# Editing a minibinder against Immunity protein 30

The target is the Immunity protein 30 domain-containing protein of Lactococcus lactis subsp. cremoris.

Target sequence: MINQKLKLLIKERFKVGDFSGVKEILKSSNLEEISGILLGLGMDSDNDLSPYFFILELIFDDEKASLHDIAFTLLSYPFCWIPGAYQIALRHEQRAIKLEPSNFDYKKRILNLAIIPEHVLPIEEAANYAREVLKIFPQHKKSLEIMKRLAKNTKKQKDKK

Starting binder: MELEDLKEELEELKEAYKRGAEKEYLIEELWDLMFDLAVFFKHNASQYKEERIRLFKKLFEAIDAKDVKKALERSQDIIDFLEKVLS

Computed backbone of the complex, before any changes:
Amino acid sequence: MINQKLKLLIKERFKVGDFSGVKEILKSSNLEEISGILLGLGMDSDNDLSPYFFILELIFDDEKASLHDIAFTLLSYPFCWIPGAYQIALRHEQRAIKLEPSNFDYKKRILNLAIIPEHVLPIEEAANYAREVLKIFPQHKKSLEIMKRLAKNTKKQKDKK
Amino acid sequence: MELEDLKEELEELKEAYKRGAEKEYLIEELWDLMFDLAVFFKHNASQYKEERIRLFKKLFEAIDAKDVKKALERSQDIIDFLEKVLS
């Protein structure tokens, strides 16, 4: 459940660009609460990028994989309507994977960018992540879908001159 | 992806819920479904921006609260809207 009082306070600080004030408001909050508030603000208004800029501030302070994953989530949905958002989301989740290569959640989530009509993540690169996920989670639906699409893409490529 | 594929995914999650699947698993699957619904909405119903914001805000709030039953209902609301406007 999102703390609506904190969300309103943060919204007001974003209006004046007071990221230090937002950090103070959130100093006792865990990452799950921070993520929920920022996503909630993005869901309220998909053209106000303040939540994303704030995540960038936290990344500049201390680059952690979990912050990149929040950035990925913000750009993949509430902000996906902004041109280039999926491309930047990809870079964030690739960085999260590099920072924590044993975290299969990031490898699962990045596959979404191979399935979308824009095909931001090439199917061959997505298949590498999907194979890793399937070794541990053999019934993971999106990984299986990636492998099916890879097979179709390989056949289609062979059929063309 | 077709709207029928999304309907099937939702029905599978409803059945898993009825059979007592773990909450954490269902919440993870609901996040994936919300993403798929959003992609579909973006590419097939983009003119309904106000309805999108209202519908997905309610779904997000249910998922964030970890209220599986409500999230399933809010997902159905999105599919029902899409069926109405795309028929």

Every structure here, and every gain, loss or tie, is a computational estimate rather than a measurement.

## Trial 1: F60R/A65E

Binder Phe60, on helix 3, rests against target Ile2, Leu39, Gly40 and Met43, while Ala65 grazes target Met1. What happens when both become charged?

Prediction: The pair is predicted to impair binding severely. Arg60 keeps only Leu39 and Met43, Glu65 stays peripheral, and binder Lys66 loses its salt bridge to target Glu32. Charge probably suits this nonpolar patch poorly, though neither edit is tested alone.

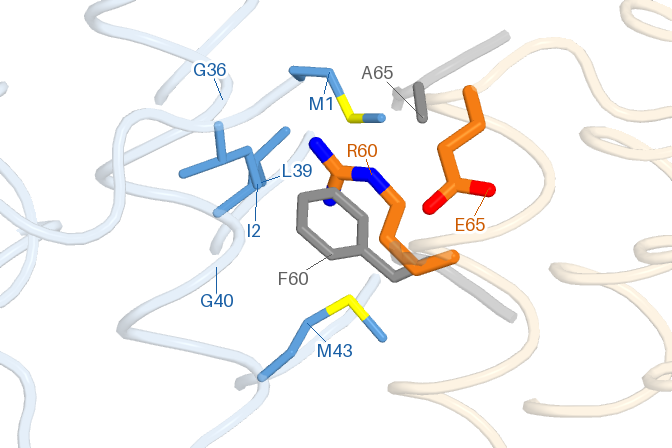
F60R/A65E near target Met1, Ile2, Leu39 and Met43, with old side chains gray, new ones orange and target residues blue. In every panel, a dashed line is a polar contact in that particular model; the discussion ignores those that don't recur across predictions.

## Trial 2: W31F

Binder Trp31, on helix 2, only brushes target Leu39. How does a smaller ring fare?

Prediction: Predicted affinity is essentially unchanged, and the starting design remains the running best. Phe31 lies against target Thr73, suggesting that either aromatic fits here.

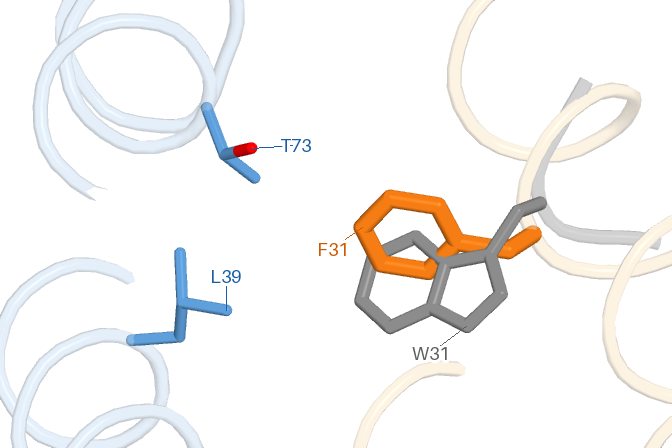
W31F with target Leu39 and Thr73.

## Trial 3: E12R/V39E

Binder Glu12, on helix 1, forms a salt bridge with target Lys141, and Val39, on helix 2, contacts target Ile116. What follows from reversing one charge and adding another?

Prediction: The variant is predicted to bind worse. Arg12 loses the bridge. Glu39 contacts target Ile116 and Pro117 but sits near the like-charged Glu118. Either mismatch could be responsible.

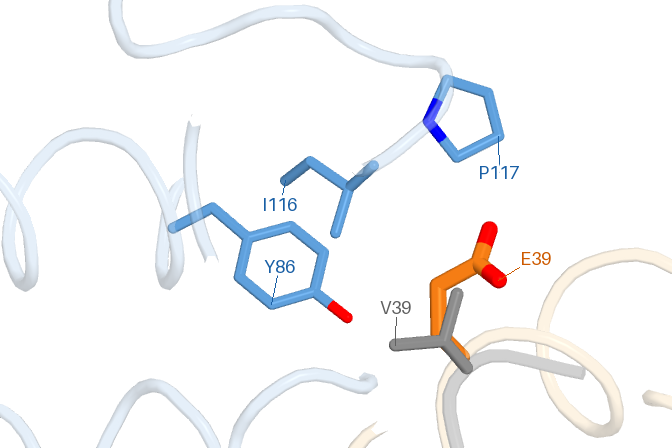
V39E with target Tyr86, Ile116 and Pro117.

## Trial 4: D32N/D36Y

On binder helix 2, Asp32 skims target Asn112 and Lys142, while Asp36 forms a salt bridge with Lys142. What if both lose their charge?

Prediction: The score is about level, so neither edit is kept. Both new residues hydrogen-bond to Lys142, and Tyr36 also bonds to target Asn112 and leans on Ile115. These contacts may offset the lost bridge.

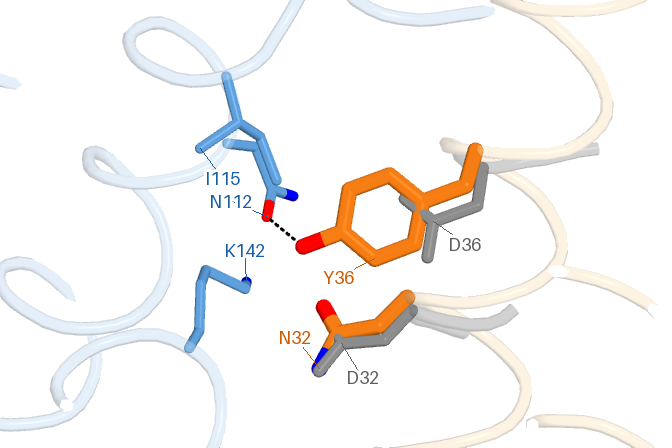
D32N/D36Y with target Asn112, Ile115 and Lys142.

## Trial 5: D32S/F60Y

Binder Asp32 lies at the fringe of target Asn112 and Lys142, and Phe60 covers the target patch around Leu39. How do two hydroxyl-bearing replacements compare?

Prediction: Predicted affinity holds steady, and the running best stands. Ser32 hydrogen-bonds to Lys142. Tyr60 retains the phenylalanine's contacts and bonds to the backbone of target Gly36, so the patch appears to accept either ring.

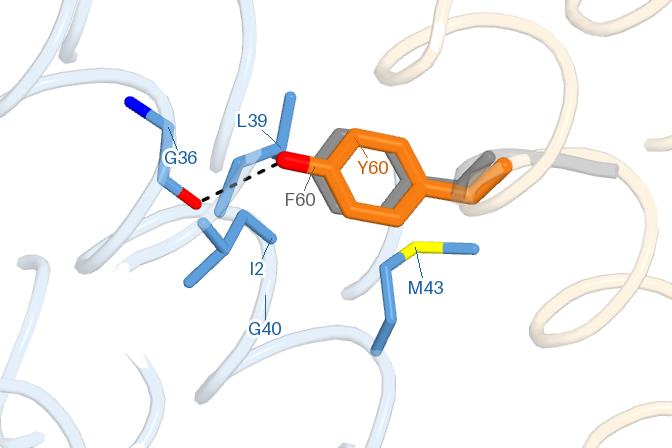
F60Y with target Ile2, Gly36, Leu39, Gly40 and Met43.

## Trial 6: E12V/K42Y

Binder Glu12 pairs with target Lys141. Lys42, on helix 2, hydrogen-bonds to the backbone of target Cys80, lies against Trp81 and forms a salt bridge with Glu118. What do uncharged replacements do?

Prediction: Predicted affinity decreases sharply. Tyr42 contacts Trp81 and bonds to its backbone, but the Cys80 bond and both residues' salt bridges disappear. Binder Glu29 picks up Lys141, which hints that position 42 is the costlier loss.

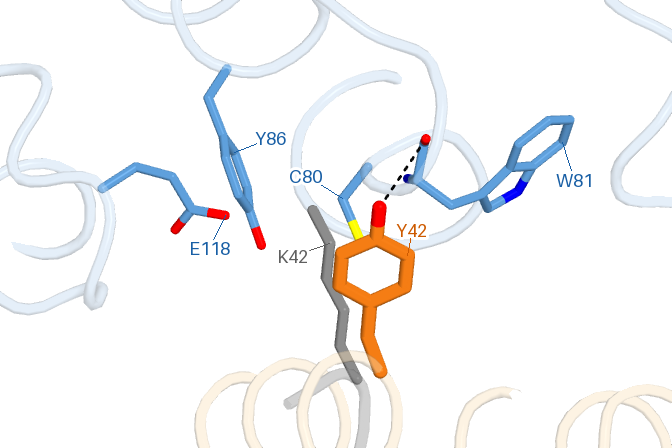
K42Y with target Cys80, Trp81 and Glu118.

## Trial 7: E28Y/K49R

Binder Glu28, on helix 2, pairs with target Lys108 but sits near the like-charged Asp105. Lys49, on helix 3, pairs with target Asp46. What do tyrosine and arginine bring?

Prediction: The pair is predicted to improve binding and becomes the running best. Tyr28 makes only light contact, and Arg49 keeps the Asp46 bridge. Binder Asp32 gains a bridge to target Lys142, and Arg52 a hydrogen bond to target Tyr77. Relieving repulsion from Asp105 may help, but the credit cannot be divided.

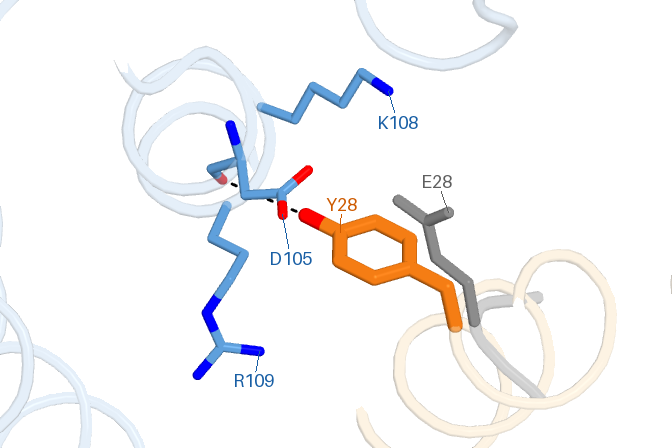
E28Y with target Asp105, Lys108 and Arg109.

## Trial 8: F35I

Binder Phe35, on helix 2, nestles against target Ser76, Asn112 and Ile116. Can a branched aliphatic side chain take its place?

Prediction: The design is far inferior by the score. Ile35 only skims target Tyr77 and Asn112. Filling this space apparently takes the ring's reach and breadth as well as nonpolar character.

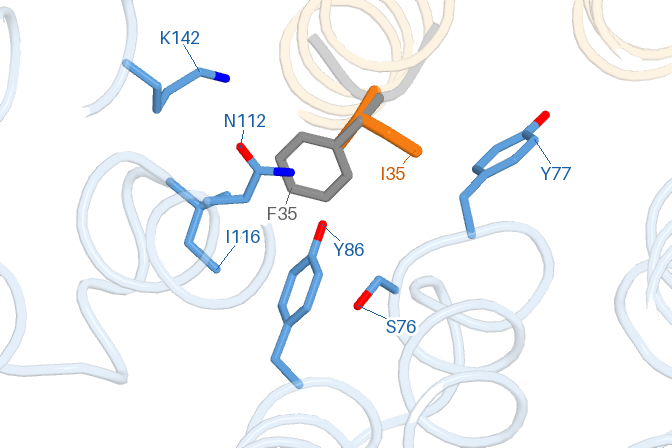
F35I with target Ser76, Tyr77, Asn112 and Ile116.

## Trial 9: D36E/R52N

Binder Asp36 pairs with target Lys142. Arg52, on helix 3, pairs with target Asp46, hydrogen-bonds to Tyr77 and lies against Trp81. What if the first grows and the second shrinks?

Prediction: Predicted affinity decreases. Glu36 preserves its bridge, whereas Asn52 keeps only the Tyr77 bond. The lost charge and length at position 52 are the likelier cause.

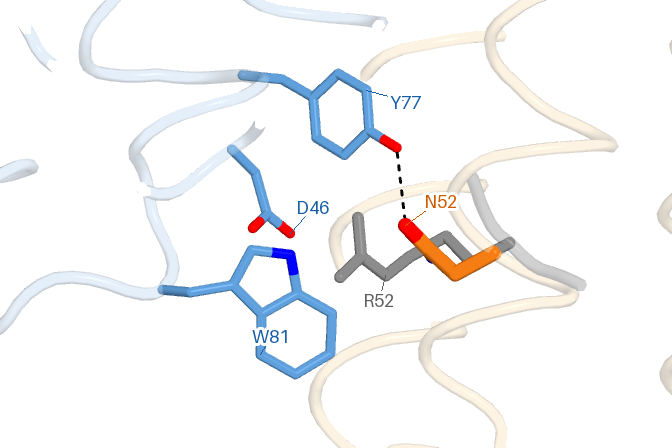
R52N with target Asp46, Tyr77 and Trp81.

## Trial 10: K57H

Binder Lys57, on helix 3, forms a salt bridge with target Asp44 but lies near the positive Lys7. How does histidine fare between them?

Prediction: The edit is predicted to impair binding. His57 avoids the repulsion but offers Asp44 only a hydrogen bond, and binder Arg52 loses its bond to target Tyr77. The salt bridge seems to outweigh the nearby like charge.

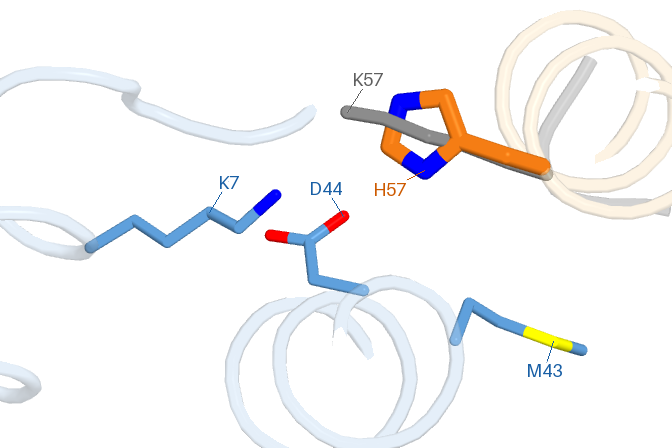
K57H with target Lys7, Met43 and Asp44.

## Trial 11: K42S

Binder Lys42 engages target Cys80, Trp81 and Glu118. What does a short polar residue do here?

Prediction: This variant is predicted to bind much worse. Ser42 touches Trp81 but loses the backbone bond and salt bridge. As with tyrosine, the missing feature is probably an amine on a long, flexible chain.

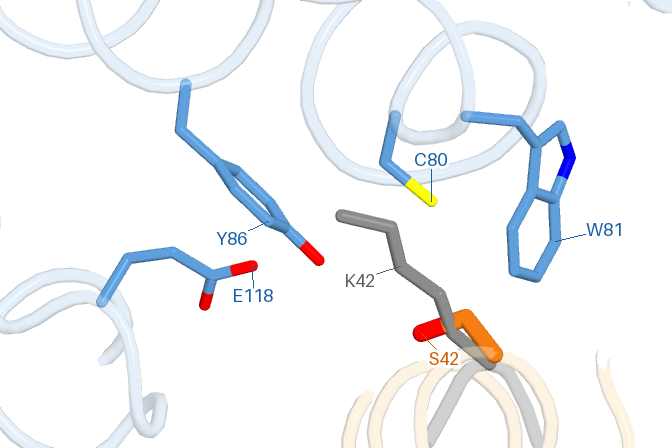
K42S with target Cys80, Trp81 and Glu118.

## Trial 12: R52K

Binder Arg52 contacts target Asp46, Tyr77 and Trp81. Is lysine interchangeable with it?

Prediction: Lysine is inferior by the score. It keeps the Asp46 bridge and Trp81 contact but drops the Tyr77 bond, and binder Trp31 leaves target Leu39. Arginine may be favored for combining charge with a broad hydrogen-bonding group, which neither lysine nor asparagine does.

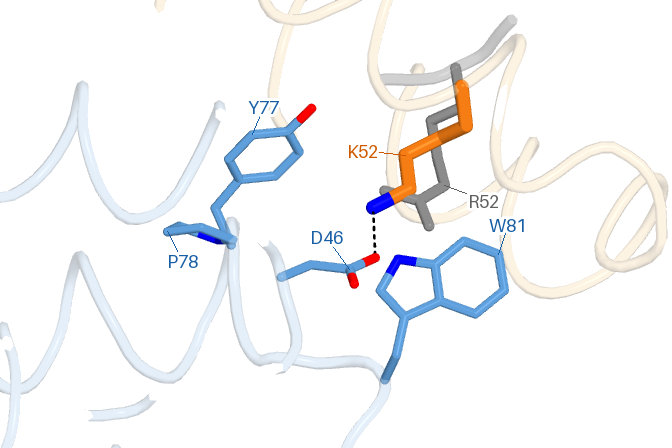
R52K with target Asp46, Tyr77 and Trp81.

## Trial 13: H43S

Binder His43, on helix 2, rests on target Pro117 and hydrogen-bonds to Glu118. What changes with serine?

Prediction: Predicted affinity decreases. Ser43 scarcely reaches Pro117 and loses the Glu118 bond, while neighboring binder Lys42 packs less against target Cys80. Histidine likely suits this target loop by offering both a flat surface and a hydrogen-bond donor.

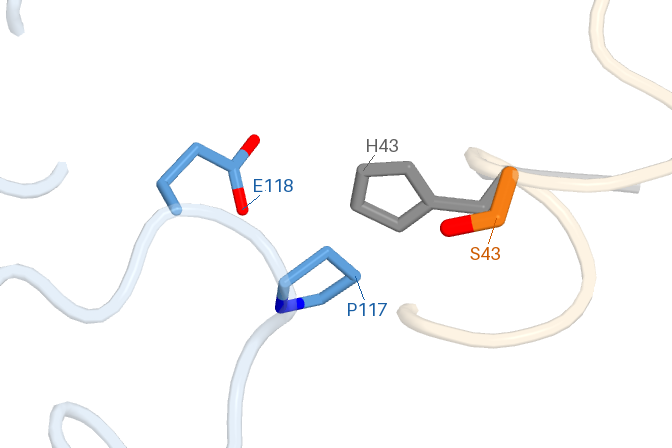
H43S with target Pro117 and Glu118.

## Trial 14: D32R/S46Y

Binder Asp32 now forms a salt bridge with target Lys142, and Ser46, in a loop, grazes target Trp81. How do two larger residues fare?

Prediction: The pair is predicted to bind worse. Tyr46 remains marginal, while Arg32 puts positive charge beside target Lys141 and Lys142. Repulsion is a plausible cause, since neutral residues at position 32 were tolerated in earlier pairs.

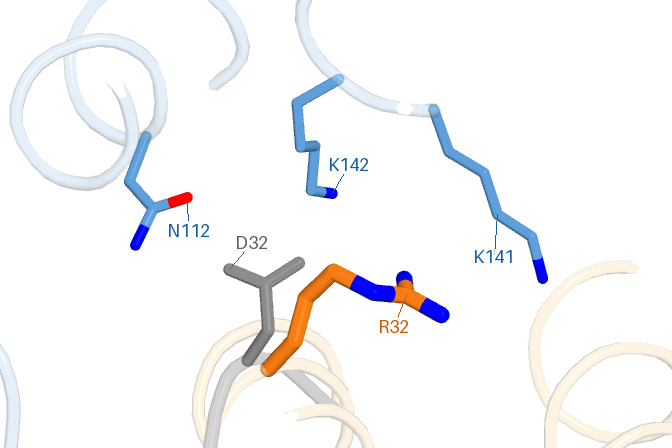
D32R with target Asn112, Lys141 and Lys142.

## Trial 15: H43N/F56I

Binder His43 contacts target Pro117 and Glu118, and Phe56, on helix 3, lies against target Tyr77. What happens when both rings are replaced?

Prediction: The edits are predicted to impair binding greatly. Asn43 only brushes Pro117, and Ile56 leaves Tyr77 for a glancing contact with target Met43. Binder Trp31 and Phe35 meet Tyr77 instead. The drop exceeds that of H43S, so both edits may contribute.

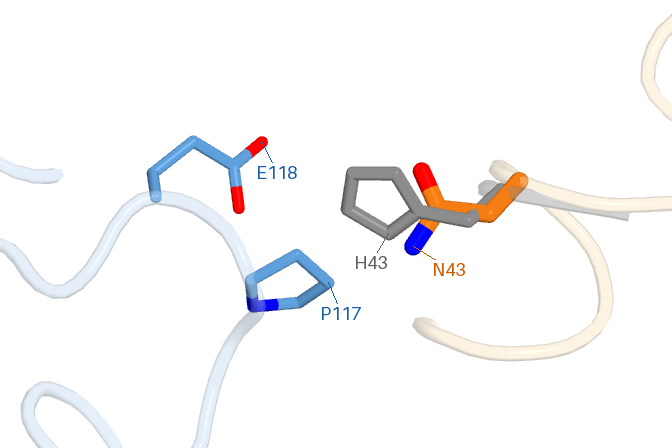
H43N with target Pro117 and Glu118.

## Trial 16: A38I

Binder Ala38, on helix 2, touches target Tyr77. What does extra nonpolar bulk do here?

Prediction: The design is superior by the score and becomes the running best. Ile38 contacts both Tyr77 and target Trp81, probably filling space that alanine left open. Binder Trp31 and Phe35 also engage Tyr77, while Phe56 loses its contact and Arg52 its hydrogen bond there.

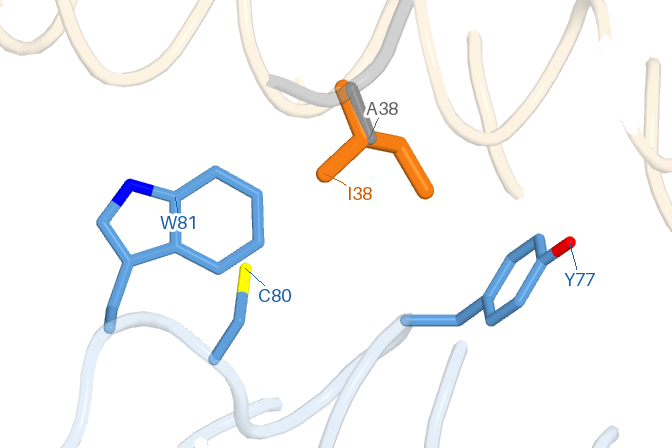
A38I with target Tyr77, Cys80 and Trp81.

## Trial 17: Y28R

Binder Tyr28 now lies against target Lys108. How does a positive charge compare?

Prediction: Predicted affinity is about the same, so tyrosine stays. Arg28 forms a salt bridge with target Asp105, but binder Asp32 loses its bridge to target Lys142. The two changes may cancel.

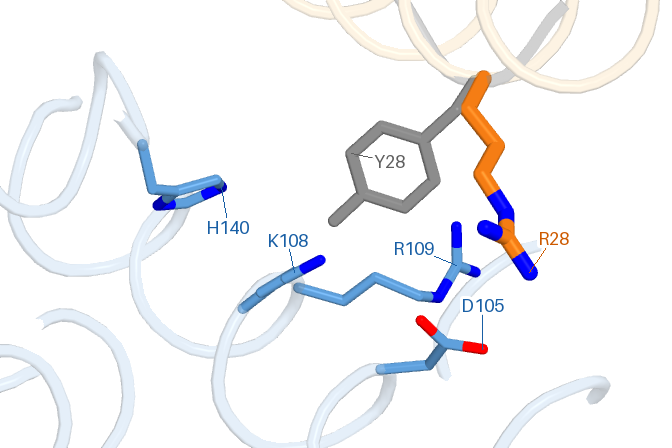
Y28R with target Asp105, Lys108 and Arg109.

## Trial 18: F35T/D64I

Binder Phe35 contacts target Ser76, Tyr77, Asn112 and Ile116, and Asp64, on helix 3, touches target Ile2. What do two branched residues do?

Prediction: The pair is predicted to bind far worse. Ile64 adds packing and a backbone hydrogen bond with target Met1, but Thr35 engages only Tyr77, and binder Tyr28 and Trp31 lose contacts. Given the F35I result, removing the ring is the likely cause.

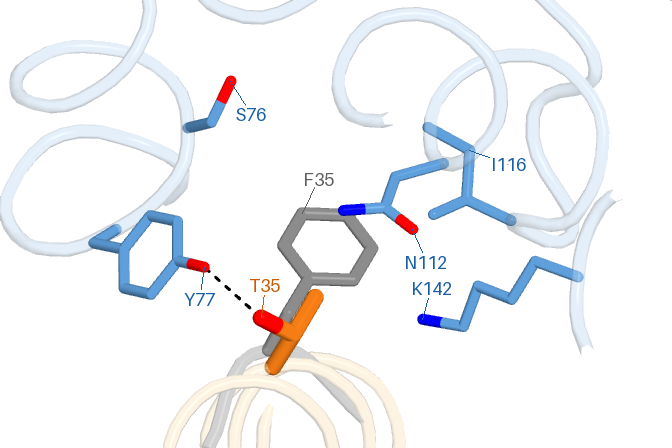
F35T with target Ser76, Tyr77, Asn112 and Ile116.

## The final design

The overall best carries E28Y/A38I/K49R. It is predicted to bind far better than the starting design, and its interface is modelled with confidence.

Final binder: MELEDLKEELEELKEAYKRGAEKEYLIYELWDLMFDLIVFFKHNASQYREERIRLFKKLFEAIDAKDVKKALERSQDIIDFLEKVLS

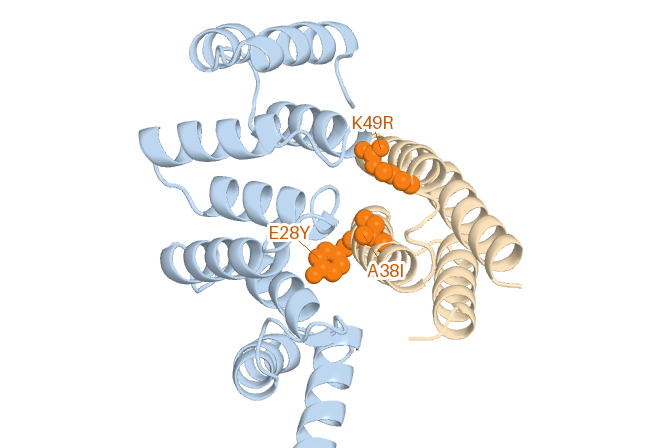
The final complex, with the target pale blue, the binder pale orange and side chains that differ from the start as orange spheres.

## What this target wants from a binder

The predictions favor nonpolar packing around target Tyr77, with an aromatic ring at binder position 35 and isoleucine rather than alanine at 38. Binder position 31 accepts tryptophan or phenylalanine. On less direct evidence, they favor phenylalanine at 56, valine at 39, and phenylalanine or tyrosine at 60, over target Leu39 and Met43.

Among polar contacts, they favor binder Lys42 and His43 facing target Glu118, Arg52 facing target Asp46, and Lys57 facing target Asp44. Arg49 also pairs with Asp46, though its own contribution is unresolved. Acidic or neutral polar residues suit binder positions 32 and 36, near target Lys142, and position 28 takes tyrosine or arginine.

The predictions argue most clearly against losing the binder's Phe35 or Lys42, and also against replacing His43, Arg52 or Lys57. Paired edits further suggest avoiding positive charge at binder positions 12, 32 and 60, and negative charge at 39.